# Recognition of ribosomal protein bL25 by a nanobody

This site on large ribosomal subunit protein bL25 posed a mixed chemical problem. Its strands and loops placed nonpolar side chains beside acidic ones, so a binder faced both hydrocarbon, which is favorable to bury, and charge, which is costly to remove from water.

Target sequence: MKFNAVVRTDLGKGASRRLRLTEKFPAIIYGGEAAPVAIELLHSDVINQMDKPEFYEGIILVIDGQEVAVKPQDIQRHVFKPKVEHMDFKRV

Starting nanobody: QVQLQESGGGLVQPGGSLRLSCAASGFLIDEKMMYWVRQAPEKGLEWVSTIDSIRDREYYKESVKGRFTVSRDNAKNTLYLQMNSLKPEDAAQYYCATDSPPEYGPTFDYRGQGTQVTVSS

Structure prediction before any mutation:
């Protein structure tokens, strides 16, 4: 299970709100000995896979043609809409 | 123009503490992912700690967890690193850094001049 991701360079609260208006959501990759990386994902790519057990067992993020194996660690959801607000990924 | 100014380094005995500061100008630290990195003689840059401005989350290299604390004061536009229980292996030039737009992970191209931390008995 693979998803395309893009590295973010604008991380302010205004940028996050604008990002969600474009059907994307912010996420972070952390873990291991490497620095954390802030990314964005397309909501439509991810939302329909989140009810599958395979999603929680491990996924591949593709960033500029590089594959990073991760596990979802934390999911922030909107209080009353079926939307992802943020996701944490840990490197495997 | 982006500028970062590190301070607070010095000589300390093993087990001692230091608090590093990083004054930023030319950008707001609450709009960037901010990093502490270090470089020992004849070694490459090593990531130490990160603060995520969006989620107010902190990340640490495993060997410094529980000893180091990263924080910030947005009103002063200043990043901090509290270093406790210092060990000889922590001796290095410490830099604060911000994201550049990297193709794969942070490159640390935007960093200050550094501040030296020396740990000796």
């Amino acid at each position: 299970m693979k998803f395309n991701a893009v590295v973010r360079t604008d991380l302010g609260k205004g940028a996050s709100r604008r990002l969600r208006l474009t059907e994307k959501f912010p996420a972070i990759i952390y873990g291991g000995e490497a620095a954390p990386v802030a990314i964005e994902l397309l909501h439509s790519d991810v939302i329909n896979q989140m009810d599958k057990p395979e999603f929680y067992e491990g996924i591949i993020l593709v960033i500029d043609g590089q594959e990073v194996a991760v596990k979802p660690q934390d999911i922030q959801r909107h209080v009353f809409k079926p939307k992802v607000e943020h996701m944490d990924f840990k490197r495997v | 123009q982006v500028q970062l100014q590190e301070s607070g380094g010095g000589l300390v005995q093993p087990g001692g503490s230091l608090r590093l500061s990083c004054a930023a100008s030319g950008f707001l630290i609450d709009e960037k992912m901010m990093y502490w990195v270090r470089q020992a003689p004849e070694k490459g840059l090593e990531w130490v700690s990160t603060i995520d401005s969006i989620r107010d989350r902190e990340y640490y290299k495993e060997s410094v967890k529980g000893r180091f604390t990263v924080s910030r004061d947005n009103a002063k536009n200043t990043l901090y690193l509290q270093m406790n229980s210092l060990k000889p292996e922590d001796a290095a030039q410490y830099y604060c850094a911000t994201d550049s737009p990297p193709e794969y992970g942070p490159t640390f191209d935007y960093r200050g001049q550094g501040t030296q931390v020396t740990v000796s008995s």

All structures and binding effects described here came from computation, not measurement. Residues are numbered sequentially along each chain, not by an antibody scheme. Each step made substitutions in the template, the best binder so far, which was replaced only when a variant improved on it.

At the start, Met33 in the binder's first complementarity-determining region (CDR1) lay against target Leu11, Ile28, Pro36 and Ala38. Framework Trp47 covered target residues 33 to 36, and CDR2 offered Arg55 and Arg57 to the target's Asp74 and Asp88 pair.

## The flanks of CDR1 and CDR3

Consider Glu31→Ile + Tyr104→Asp. Relative to the template, predicted affinity was lowered. Binder Glu31 had grazed target Leu11 and Gly12, and Tyr104 had rested on target Val68. The variant could not be placed reliably, so neither substitution could be singled out.

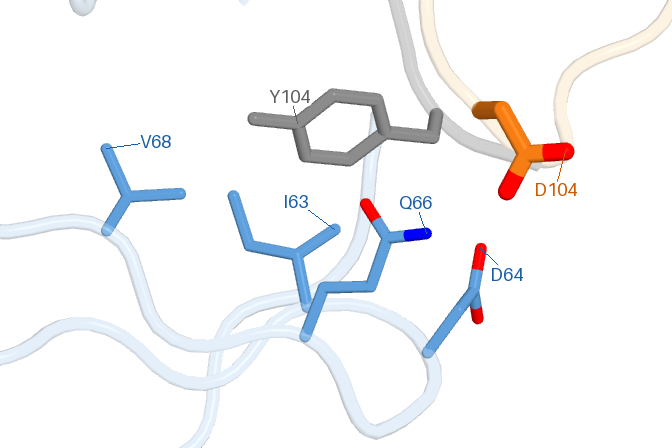
Tyr104→Asp near target Asp64 and Val68, with the old side chain gray, the new one orange and target residues blue. Throughout, dashed lines are the polar contacts of just the one model drawn; the discussion ignores those that don't recur across predictions.

The binder bearing Pro101→Met performed like the template in the prediction. Neither side chain held a lasting contact. Other CDR3 residues reached target Thr9, Ala35 and Val37, while binder Met33 left target Ile28, with no net benefit.

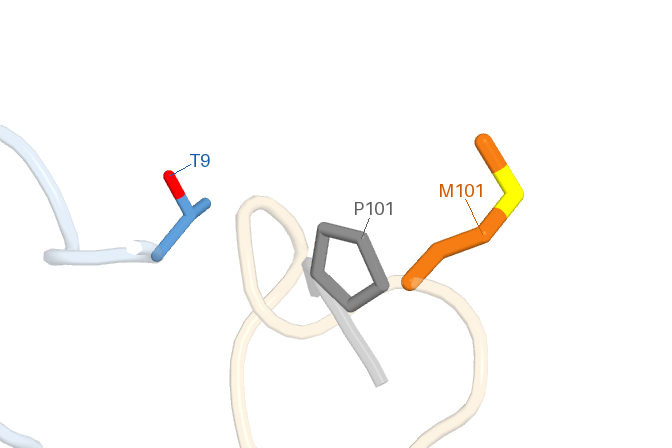
Pro101→Met with target Thr9.

With Pro101→Tyr + Tyr104→Trp, recognition was expected to continue unaltered. Neither new ring settled on the target, and the Val68 contact disappeared, although binder Pro106 and Phe108 met target Val37 and Ala35.

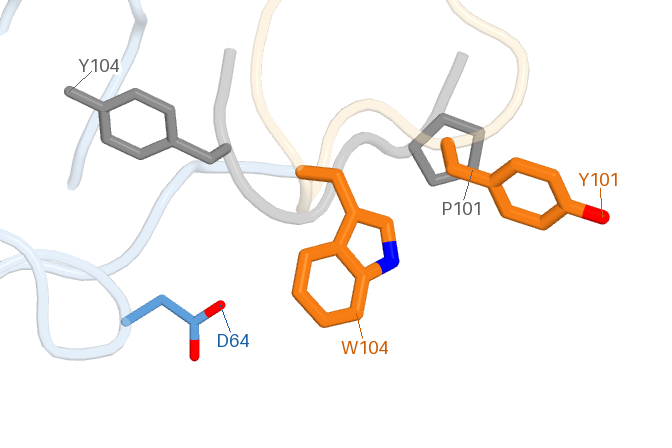
Pro101→Tyr + Tyr104→Trp with target Asp64.

The modeled complex suggested that Lys32→His did not change binding. Lysine had only brushed target Thr9 and Leu11, so little was apparently lost when histidine engaged neither.

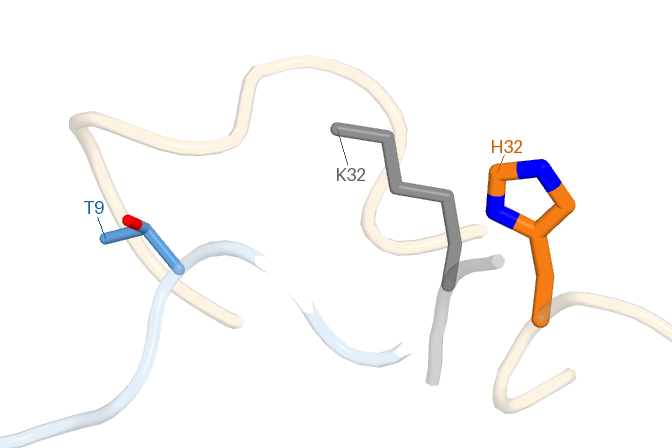
Lys32→His with target Thr9.

## CDR1 and the surface around target Ile28

The predicted consequence of Met33→Asp + Ser53→Val was greatly weakened binding. Binder Ser53 had no regular partner, whereas Met33 had covered the nonpolar patch around target Ile28. No dependable complex emerged. Burying a carboxylate there was the likelier cause, though it was not tested alone.

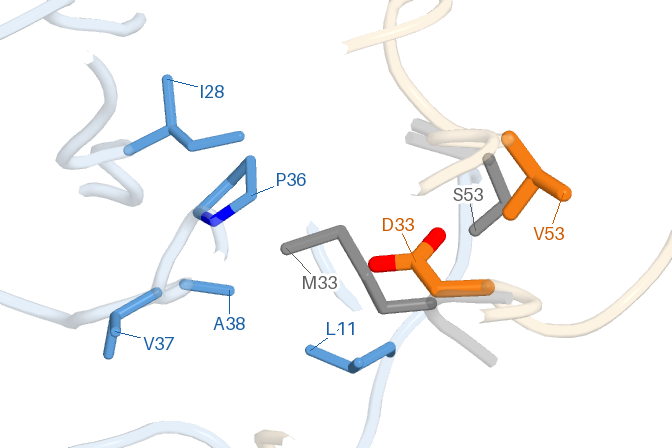
Met33→Asp + Ser53→Val with target Leu11, Ile28, Pro36 and Ala38.

Met33→Lys + Glu103→Thr seemed to hurt modeled binding severely. Binder Glu103 had made no stable contact, and again no convincing binding mode was found. With the preceding step, this suggested that the patch rejected charge of either sign.

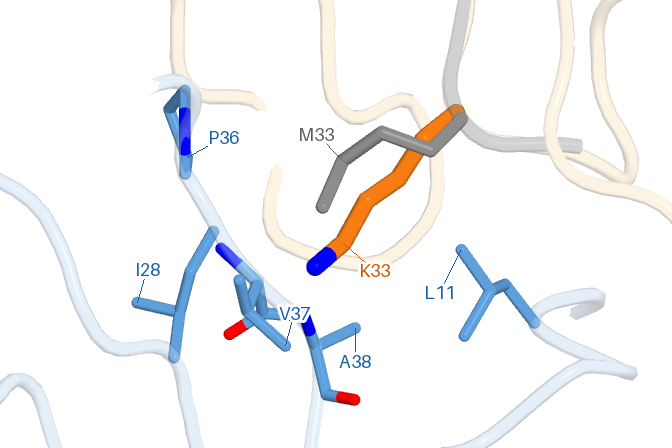
Met33→Lys, overlaid on the template's pose, with target Leu11, Ile28 and Ala38.

Consider next Met33→Leu. Predicted affinity was raised, and this variant became the template. Leucine kept target Leu11, Ile28 and Ala38 while giving up Pro36. Binder Glu31 also gained a main-chain hydrogen bond with target Leu11, despite approaching the like charge of target Asp10. A branched, less flexible hydrocarbon may have seated the loop better.

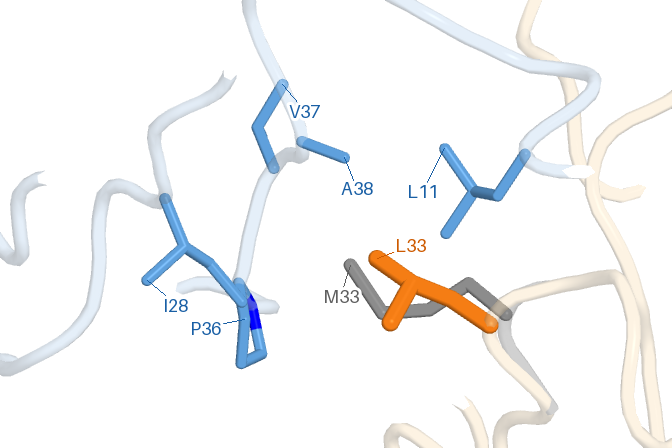
Met33→Leu with target Leu11, Ile28, Pro36 and Ala38.

## The target's Thr9 loop and the CDR3 edge

The binder bearing Lys32→Arg + Tyr104→Leu was predicted to outperform the template, and both substitutions were carried forward. Arg32 lay against target Thr9, which lysine had only skimmed. Tyr104 by then had no steady partner, whereas Leu104 lightly touched target Val37, Ile63 and Val68. Binder Leu33 also gained target Val37. The credit could not be divided between the two changes.

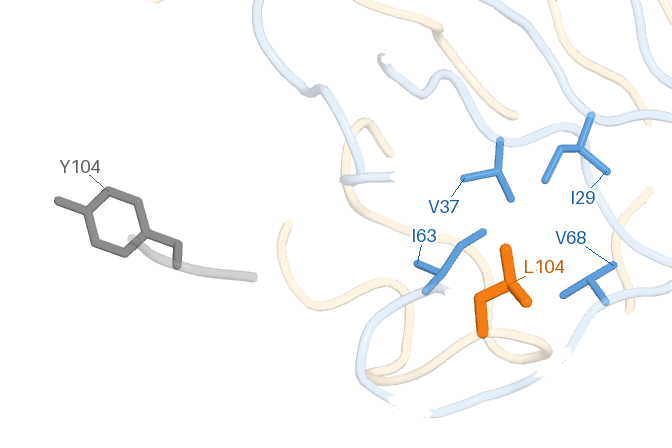
Tyr104→Leu with target Val37, Ile63 and Val68.

With Glu31→Asp, recognition was expected to deteriorate. The shorter residue traded the main-chain bond to target Leu11 and the contact with Gly12 for interactions with target Lys13. Binder Leu33 lost target Val37 and Ala38, and Ile54 lost target Leu11. A new salt bridge from Arg57 to target Asp74 apparently could not repay the disturbed packing in this template.

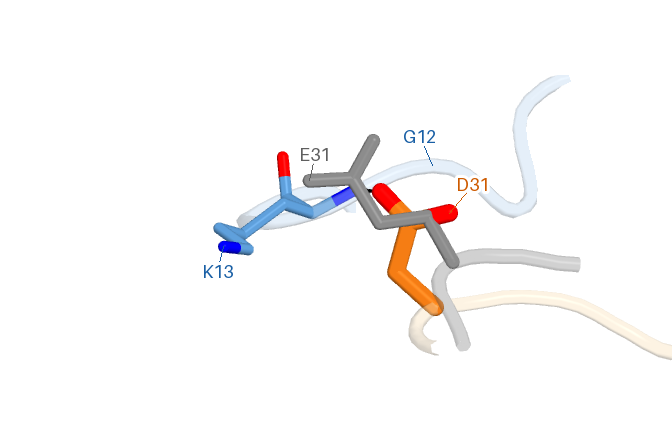
Glu31→Asp with target Gly12 and Lys13.

Modeling suggested that Pro101→Tyr + Glu103→Asp loosened binding greatly. Neither original residue had a persistent contact and the variant had no trustworthy placement, so contacts did not explain the loss. Tyr101 had been tolerated earlier, but in a different sequence.

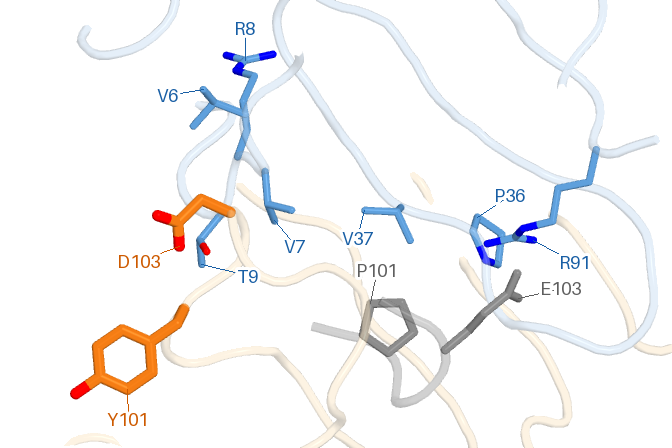
Pro101→Tyr + Glu103→Asp, overlaid on the template's pose, with target Val7, Thr9, Val37 and Arg91.

The computed consequence of Leu104→Ile was preserved binding. The isomer lost leucine's glancing contacts with target Val37, Ile63 and Val68, which implied that they were worth little.

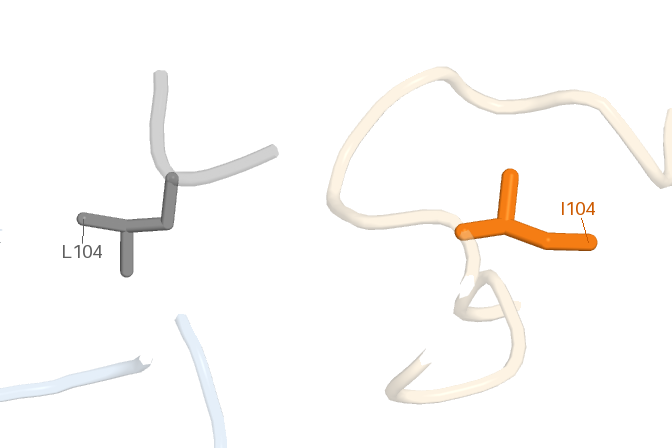
Leu104→Ile, with no target residue near enough to draw.

## CDR2 and the center of the site

Thr50→Tyr + Ser100→Val appeared to damage predicted binding badly. Binder Thr50 had sat against target Pro36, while Ser100 had no lasting partner. The variant found no reliable orientation, perhaps because a large ring could not fit where binder Trp47 and Tyr59 already flanked that proline. The valine could not be excluded as a cause.

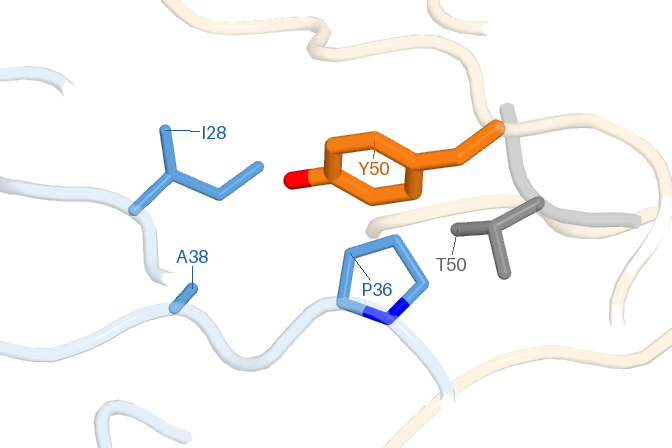
Thr50→Tyr with target Ile28, Pro36 and Ala38.

Consider Arg55→Ser + Glu103→Tyr. Computed affinity fell below the template's. Serine still touched target His86 but lacked arginine's hydrogen bond to it and the salt bridge to target Asp88, while Tyr103 found no stable contact. The binder shifted and lost its main-chain bond to target Leu11. Removing a cation from an acidic surface was a plausible cause, though not an isolated one.

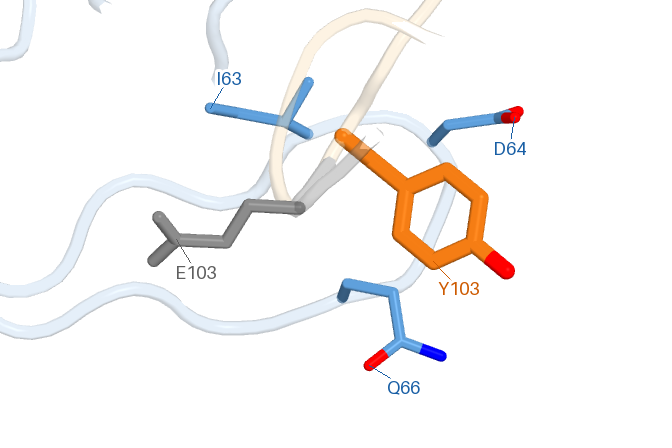
Glu103→Tyr with target Ile63, Asp64 and Gln66.

The binder bearing Leu33→Asn underperformed the template by a wide predicted margin. Leucine had contacted target Leu11, Ile28, Val37 and Ala38, whereas asparagine yielded no credible complex. Because the two are similar in size, this single substitution suggested that even uncharged polarity suited the patch poorly.

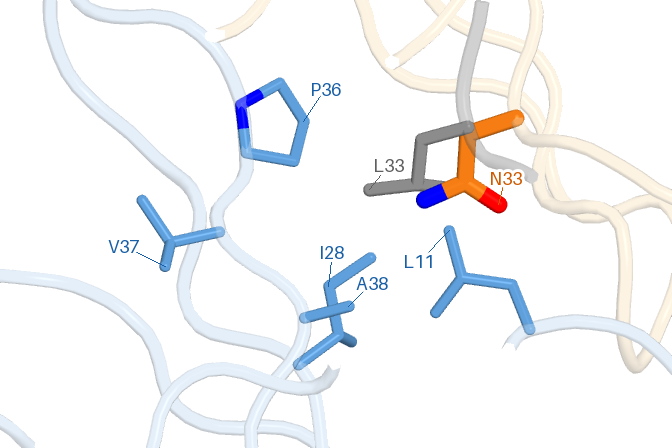
Leu33→Asn with target Leu11, Ile28, Val37 and Ala38.

With Asp52→Tyr, recognition was expected to improve, and the variant became the template. Aspartate had scarcely reached target Leu11 and Ile28. Tyrosine lay against both and against target His86, to which it also hydrogen-bonded. Binder Leu33 gave up target Leu11, while Arg55 gained target Gln76 and Arg57 paired with target Asp74. A ring tipped with a hydroxyl seemed well matched to this boundary between nonpolar and polar surfaces.

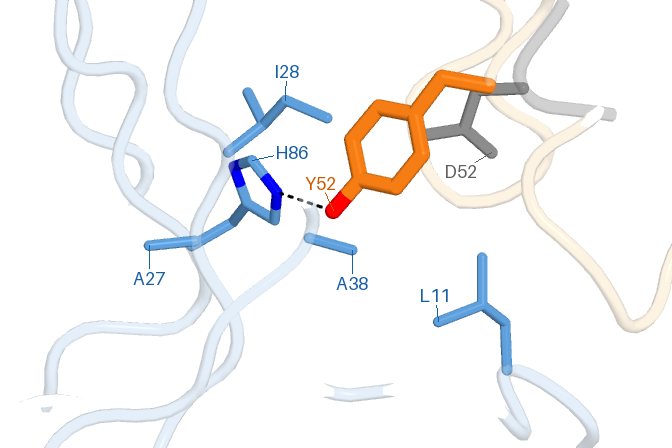
Asp52→Tyr with target Leu11, Ile28 and His86.

## The middle of CDR3

The modeled complex suggested that Glu103→Thr left binding unchanged, so it was not retained. In this template Glu103 formed a salt bridge with target Arg91. Threonine exchanged it for faint contacts with target Val7 and Val37, and binder Pro106 gained target Ala35. The ion pair appeared dispensable.

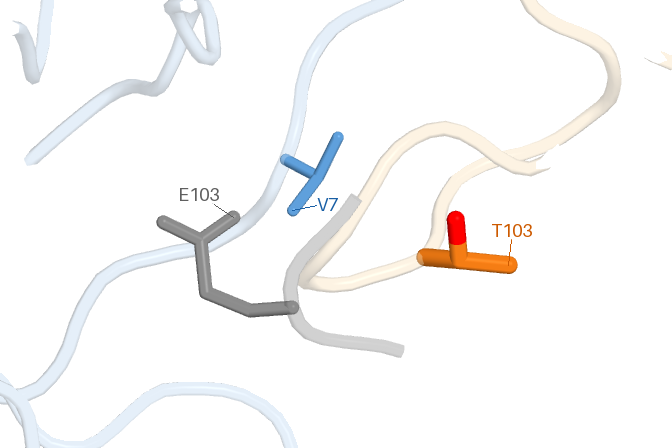
Glu103→Thr with target Val7.

The predicted consequence of Pro102→Gly + Glu103→Thr was strengthened binding, and both entered the template. Pro102 had grazed target Val37; the new residues only brushed target Thr9 and, for Thr103, Val7. Binder Pro106, however, now rested on both Ala35 and Val37 of the target. Since threonine alone had been neutral, glycine made the difference in this pairing, perhaps by letting the backbone relax.

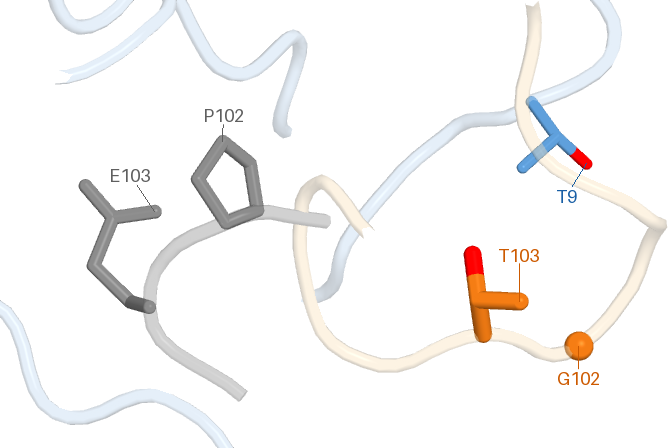
Pro102→Gly + Glu103→Thr with target Thr9.

## Charged residues at the rim

Glu31→Asp + Arg57→Lys seemed not to matter for modeled binding. This time Asp31 kept the main-chain bond to target Leu11. Lysine lost arginine's salt bridges to target Asp74 and Asp88, but binder Arg55 picked up Asp88, possibly compensating.

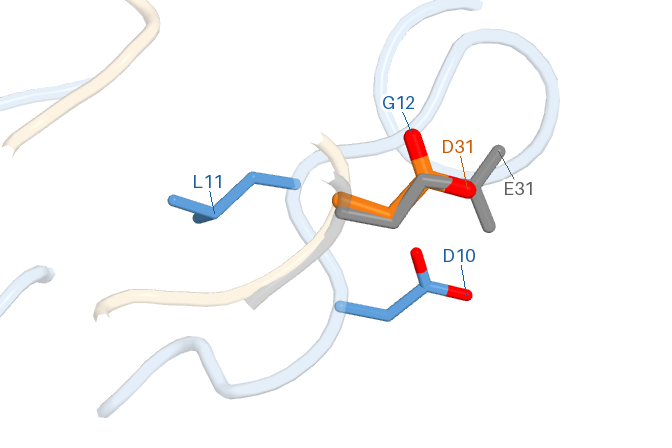
Glu31→Asp with target Asp10, Leu11 and Gly12.

Consider Asp30→Glu + Glu31→Asp. Predicted affinity was neither raised nor lowered. Binder position 30 stayed without a steady partner, and Asp31 reproduced glutamate's interactions with target Asp10, Leu11 and Gly12. The earlier penalty for Asp31 therefore seemed to depend on the surrounding sequence.

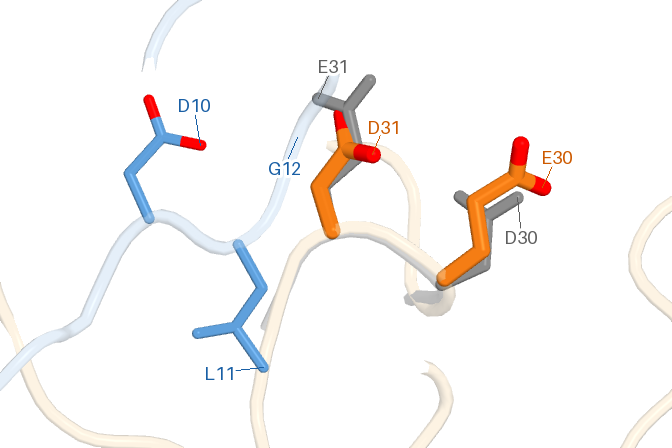
Asp30→Glu + Glu31→Asp with target Asp10, Leu11 and Gly12.

## The interface as a whole

The best design carried Lys32→Arg + Met33→Leu + Asp52→Tyr + Pro102→Gly + Glu103→Thr + Tyr104→Leu. It was predicted to bind far better than the starting nanobody, through a confidently modeled interface.

Final sequence: QVQLQESGGGLVQPGGSLRLSCAASGFLIDERLMYWVRQAPEKGLEWVSTIYSIRDREYYKESVKGRFTVSRDNAKNTLYLQMNSLKPEDAAQYYCATDSPGTLGPTFDYRGQGTQVTVSS

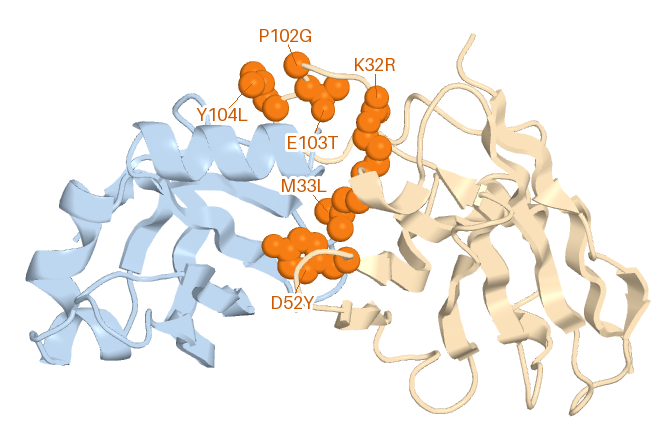
The final complex, with the target pale blue, the binder pale orange and side chains that differ from the start as orange spheres.

The predictions favored a nonpolar center, with leucine at binder position 33 over target Ile28, Val37 and Ala38, and tyrosine at 52 spanning target Leu11, Ile28 and His86. Binder Tyr35, Trp47 and Tyr59, never varied, joined the small Thr50 around target Pro36. At the rim, the favored designs kept cations at 55 and 57 facing target Asp74 and Asp88, and a main-chain bond from position 31 to target Leu11. In CDR3 they favored glycine at 102 beside Thr103, with Pro106 lying on the target.

The clearest thing to avoid was a polar or charged residue at 33. Tyrosine at 50, serine at 55 and aspartate at 103 or 104 also accompanied predicted losses, although each was seen only alongside a second substitution.